# Fitting a nanobody to an outer arm dynein-like protein

An acidic helical surface poses a chemical problem: its carboxylates are costly to take out of water without a partner, while the hydrocarbon side chains between them suit a nonpolar neighbour. This site, on an outer arm dynein-like protein from Metakinetoplastina, presents a nanobody with both. All structures and binding effects here are computed estimates that only experiments could confirm.

Target sequence: MADYEPEGNLEQNSTLSSEGIQEDISNLLRTRLAGEQWNPTKVDGWVEDIVNSILSELAELKKPYKYIVTCMFMQRTGAALSVGFISLWDNTKDGMVHVPFENDSFHCLVTLYFLKND

Starting nanobody: QVQLVETGGGLVQTGGSLRLSCKASGRTSTILTMGWFRQAPGKERDFVAKIKVADDTTTYADSVKGRFTISRDNASNMVYLLMNNLKPEDTAVYYCAAKPLGQYGPTIEEYFKYWGQGTQVTVSS

A model of the two together, with the target as the first chain:
Amino acid sequence: MADYEPEGNLEQNSTLSSEGIQEDISNLLRTRLAGEQWNPTKVDGWVEDIVNSILSELAELKKPYKYIVTCMFMQRTGAALSVGFISLWDNTKDGMVHVPFENDSFHCLVTLYFLKND
Amino acid sequence: QVQLVETGGGLVQTGGSLRLSCKASGRTSTILTMGWFRQAPGKERDFVAKIKVADDTTTYADSVKGRFTISRDNASNMVYLLMNNLKPEDTAVYYCAAKPLGQYGPTIEEYFKYWGQGTQVTVSS
Repeated sequence: MADYEPEGNLEQNSTLSSEGIQEDISNLLRTRLAGEQWNPTKVDGWVEDIVNSILSELAELKKPYKYIVTCMFMQRTGAALSVGFISLWDNTKDGMVHVPFENDSFHCLVTLYFLKND
Repeated sequence: QVQLVETGGGLVQTGGSLRLSCKASGRTSTILTMGWFRQAPGKERDFVAKIKVADDTTTYADSVKGRFTISRDNASNMVYLLMNNLKPEDTAVYYCAAKPLGQYGPTIEEYFKYWGQGTQVTVSS
């Protein structure tokens, strides 16, 4: 029951579920980064793998969106990071999700923007 | 791009046990949930059980809770359904299914994009 929401009825044909995609990206990150430690020689590969995996699956949905995916890694050193976002778009069509992951070694933040084509 | 192959079906007595297996192959790295469904003759396909790849969280249909156990082995890309205390109403074709990132729908079945061809389970009196 908690694994799905009634809003799926509205999203079947043309819209993207923000709650659903956030959960899916979170699960992807946990799967790919489980057991990993900060490694500056691997981070670029992790970014490429995660971003390409997300975009590839979104493209297969054939929904009428343009997508932007960002993936940031930050070593866990006690430093602070503040990230802000503001948009001028159509709130009924366009959106974004932030998906954080962390372990005892690093933070990862994936952000997906989806802008509905006209 | 994902192939799912079920094995382990067959004929079993009421009260007996059976373990189904599903091997996933192909582009499995974006699969987030594996599940089992079943379809009795003349009926709609019904949800049986699912398991999340990330943390092995399981969900069961009420009709099978306490009798069936879903599990998986990540190293072999296998998912299993252990079926205990089988009843004649469990007779059906059992399908393995997989949910990739971004797949949704109005029913739990529509969350799953990839499907096996099914394996027959027959529970005799």

Residues are numbered sequentially along each chain, without an antibody numbering scheme. At the start, the binder's CDR1 loop pairs Arg27 with target Glu57 and Glu60, and CDR2 pairs Lys50 with target Asp3. CDR3 gathers Lys99, Leu101, Gly102 and Tyr104 around target Asp24. Every swap is made in the binder, on the running best.

## Tyr111→Arg and Tyr114→Phe

Together, these CDR3 swaps likely disfavor complex formation strongly. Beforehand, Tyr111 only grazes target Asp3 and Glu5, and Tyr114 grazes target Glu60. Afterwards, the binder cannot be placed reliably. Such faint contacts do not explain the loss, though the tyrosines may support the loop's shape.

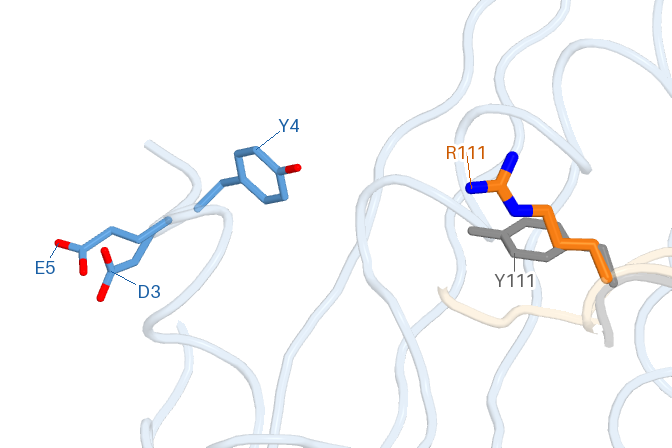
Tyr111→Arg near target Asp3, Tyr4 and Glu5, with the old side chain gray, the new one orange and target residues blue. Here and below, any dashes link polar atoms that lie close in one sampled model; the text follows the consensus of the predictions, so the two can differ.

## Gly102→Asp and Tyr111→Phe

In this CDR3 variant, the binder's predicted hold is far weaker. Gly102 originally makes a backbone hydrogen bond to target Asp24, whereas the variant has no dependable bound arrangement. An aspartate could repel that acid, but its effect cannot be separated from removing the Tyr111 hydroxyl. The starting design remains the running best.

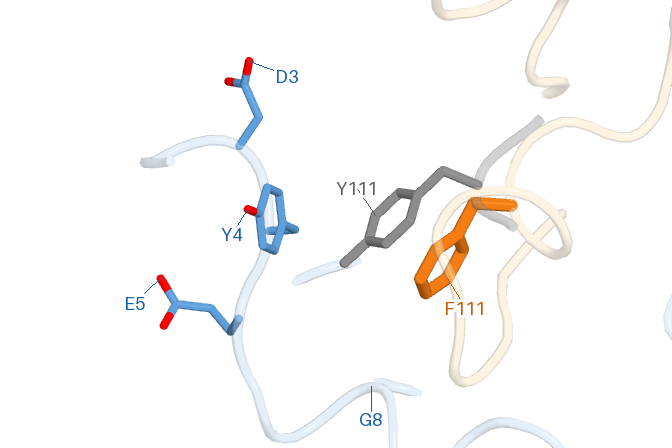
Tyr111→Phe, laid onto the earlier design's pose, near target Asp3, Tyr4, Glu5 and Gly8.

## Lys99→Arg

Modelled in complex with the target, this variant is seemingly a stronger binder. Both side chains form a salt bridge from CDR3 to target Asp24, but arginine's broad guanidinium group may meet the carboxylate with better geometry. Elsewhere, binder Asp55 gains a salt bridge to target Arg30, while binder Leu101 and Tyr104 give up some packing. Arg99 is carried forward.

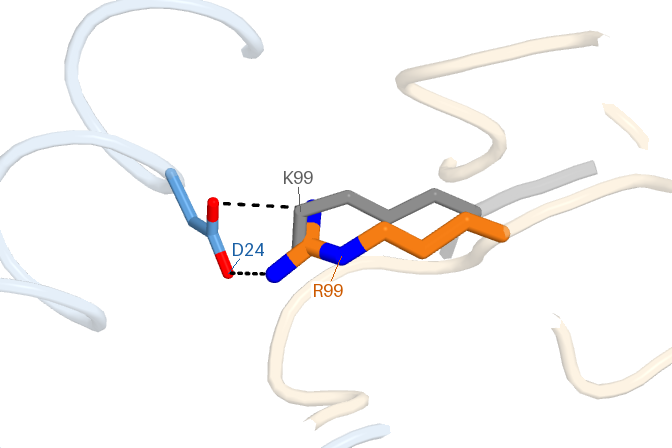
Lys99→Arg beside target Asp24.

## Gly102→Phe and Tyr104→Lys

The predicted verdict on these CDR3 swaps is a gain. Phe102 keeps the backbone hydrogen bond to target Asp24 and lays its ring against target Ile21, Ile25, Ile54, Leu58 and Leu61, as well as Asp24 and Glu57. Binder Leu101 withdraws from target Ile21 and Ile25. Lys104 trades tyrosine's packing and hydrogen bond at target Gly20 for a salt bridge to target Glu5.

Covering the hydrophobic patch and pairing another acid could both help, so neither swap takes sole credit. Both join the running best.

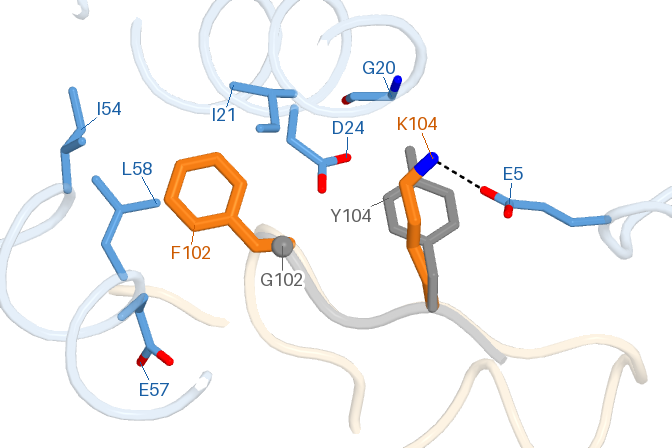
Gly102→Phe and Tyr104→Lys among target Glu5, Gly20, Ile21, Asp24, Ile54, Glu57 and Leu58.

## Thr57→Ser and Thr107→Ser

The complex bearing these swaps is predicted to be about as tight as with the running best. Binder position 57, in CDR2, has no lasting target contact either way, and position 107, in CDR3, still brushes target Tyr4. Both methyl groups appear dispensable, but the swaps are not kept.

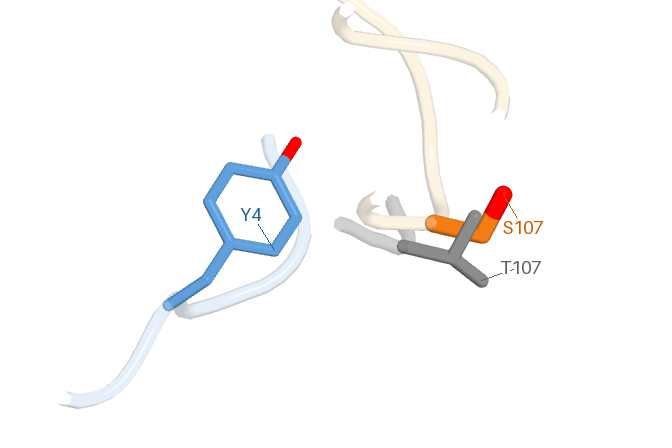
Thr107→Ser near target Tyr4.

## Leu101→Ile

This swap likely leaves complex formation essentially unaffected. Leucine rests against target Asp24 and Glu57, and isoleucine additionally reaches target Ile25 and Leu28. The isomers may bury similar amounts of surface despite their different neighbours. Leu101 stays.

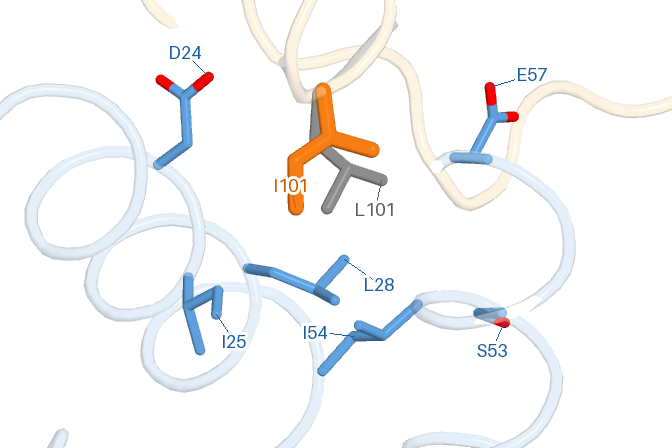
Leu101→Ile among target Asp24, Ile25, Leu28, Ser53, Ile54 and Glu57.

## Gly105→Asn

In this CDR3 variant, the binder's computed hold is far weaker. Gly105 only skims target Glu5, while asparagine finds no steady partner and the binder shifts on the target. Glycine may allow a backbone turn or close fit that a larger residue disturbs, and it is retained.

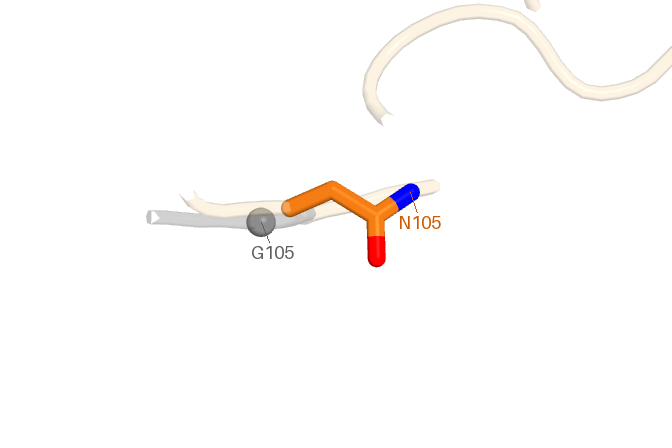
Gly105→Asn, with no target residue close enough to be drawn.

## Pro100→Asp

This variant is modelled as a weaker binder. Proline, in CDR3, lightly touches target Glu57, whereas aspartate brings a negative charge close to both Glu57 and Glu60. Binder Thr30 also loses its hydrogen bond and packing with target Glu57. Repulsion is a plausible cause, as is losing proline's rigidity, and the swap is dropped.

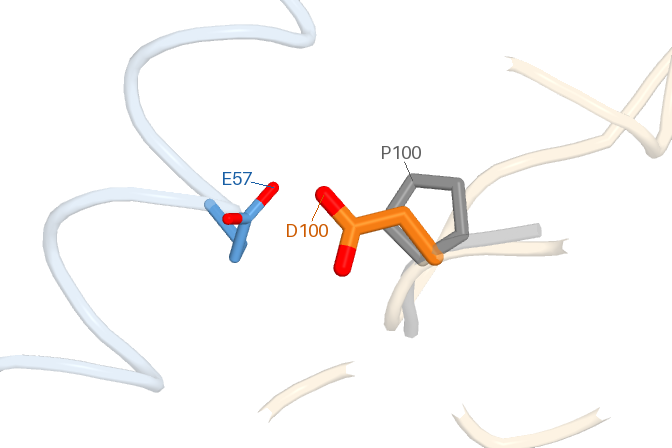
Pro100→Asp beside target Glu57.

## Pro100→Leu and Pro106→Leu

The predicted verdict on this CDR3 pair is a loss. Leu100 now packs against target Glu57, position 106 exchanges faint contacts with target Tyr4, Glu5 and Glu7 for one with Gly8, and binder Lys113 loses its salt bridge to target Glu60. One or both prolines may brace the loop, and both stay.

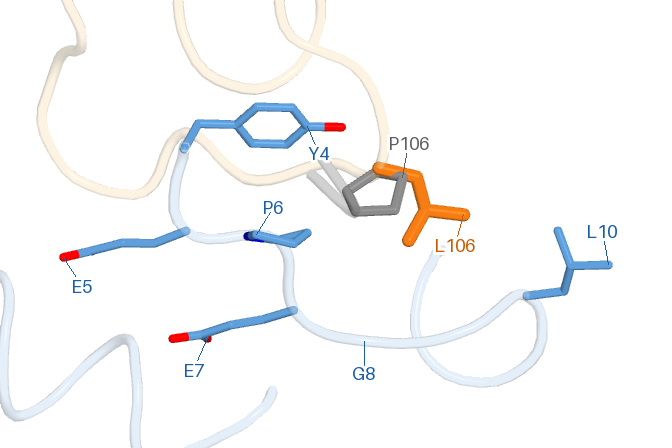
Pro106→Leu near target Tyr4, Glu5, Pro6, Glu7, Gly8 and Leu10.

## Leu101→Phe

The complex bearing this swap is expected to be far looser than with the running best. The ring keeps leucine's contacts with target Asp24 and Glu57 and adds target Leu28, Ser53 and Ile54. These contacts alone do not explain the loss. Since isoleucine is tolerated, the ring may simply be too bulky here. Leucine is kept.

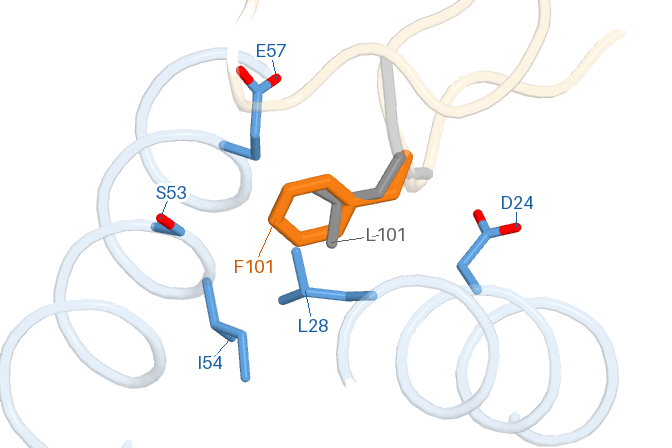
Leu101→Phe among target Asp24, Leu28, Ser53, Ile54 and Glu57.

## Phe102→Ile

This swap likely disfavors complex formation strongly. Phenylalanine spans the target's hydrophobic patch from Ile21 to Leu61, but with isoleucine no trustworthy placement emerges. Hydrophobicity alone seems insufficient: a shorter, β-branched side chain may fill the space poorly or disturb the backbone hydrogen bond to target Asp24. Phe102 stays.

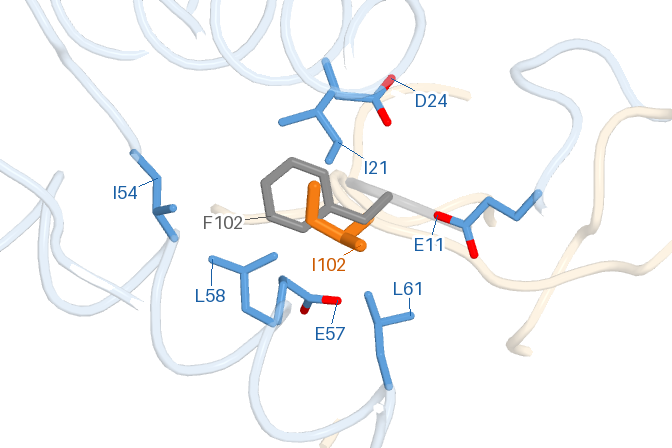
Phe102→Ile with target Ile21, Asp24, Ile54, Glu57, Leu58 and Leu61.

## Thr107→Ile

In this variant, the binder's predicted hold is far weaker. A glancing contact with target Tyr4 disappears, which seems too little to account for the result. Because serine is tolerated, this CDR3 position may need a hydroxyl or a small side chain. Threonine is retained.

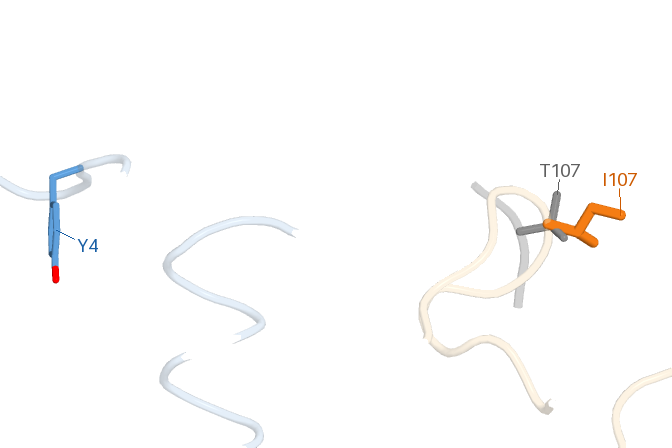
Thr107→Ile near target Tyr4.

## Thr30→Val and Gly105→Ser

Modelled with the target, this variant is seemingly a weaker binder. In CDR1, valine preserves threonine's packing against target Ser53 and Glu57 but lacks the hydroxyl that hydrogen-bonds to Glu57. Ser105, like asparagine before it, loses the light touch on target Glu5. Either swap could be responsible, and neither is kept.

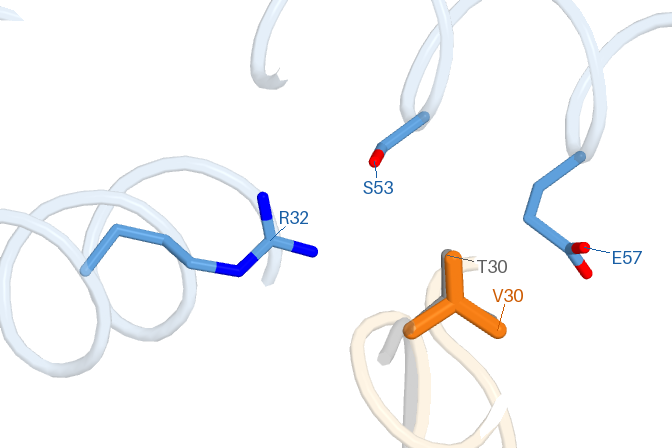
Thr30→Val among target Arg32, Ser53 and Glu57.

## Ser29→Trp and Leu32→Tyr

The computed verdict on these CDR1 swaps is a large loss. In the running best, Ser29 makes a backbone hydrogen bond to target Arg32, and binder Leu32 lies against target Asp24 and Asn27. The variant has no well-defined position on the target, perhaps because one or both rings crowd the interface. It is set aside.

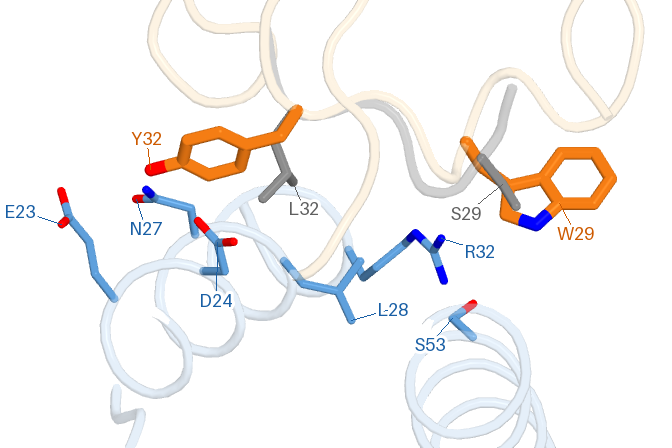
Ser29→Trp and Leu32→Tyr, laid onto the earlier design's pose, near target Glu23, Asp24, Asn27, Leu28, Arg32 and Ser53.

## Arg99→Leu

The complex bearing this swap is predicted to be far looser than with the running best. The salt bridge to target Asp24 disappears, leucine finds no lasting contact, and the binder shifts. Since lysine and arginine both form the bridge, positive charge probably matters here. Arg99 stays.

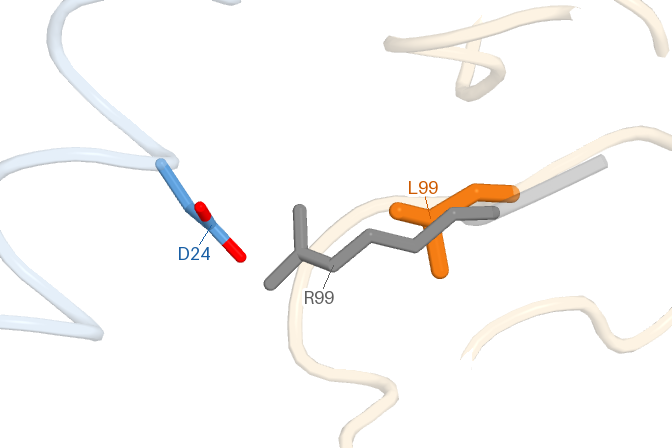
Arg99→Leu near target Asp24.

## What this target wants from a binder

The overall best design carries Lys99→Arg, Gly102→Phe and Tyr104→Lys. It is predicted to bind far better than the start, and its interface is modelled with confidence.

Final nanobody: QVQLVETGGGLVQTGGSLRLSCKASGRTSTILTMGWFRQAPGKERDFVAKIKVADDTTTYADSVKGRFTISRDNASNMVYLLMNNLKPEDTAVYYCAARPLFQKGPTIEEYFKYWGQGTQVTVSS

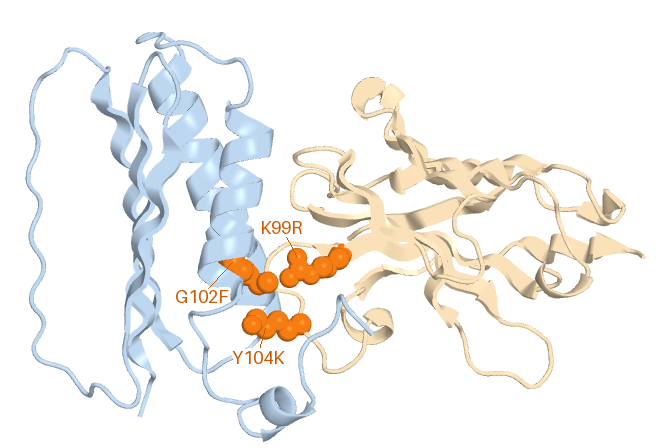
The whole final complex, with the target pale blue, the binder pale orange and the side chains that differ from the start as orange spheres.

The predictions favor an aromatic anchor surrounded by positive charges. Binder Phe102 covers the hydrophobic patch on the target's helices, beside a medium-sized aliphatic residue at position 101. Arginine is preferred at binder position 99, facing target Asp24. Further salt bridges join binder Lys104 to target Glu5, Lys50 to target Asp3, Arg27 to target Glu57 and Glu60, and Lys113 to target Glu60. Binder Asp55 meets the target's basic Arg30.

The predictions also favor keeping the binder's Gly105 and a small hydroxyl-bearing residue at 107, although both scarcely reach the target, along with Pro100. Support for its Thr30, Pro106, Tyr111 and Tyr114 is less certain because it comes from paired swaps. The changes to avoid in the binder appear to be acids facing the target's acids, leucine at 99, a ring at 101, isoleucine at 102, and large aromatics at 29 and 32 together.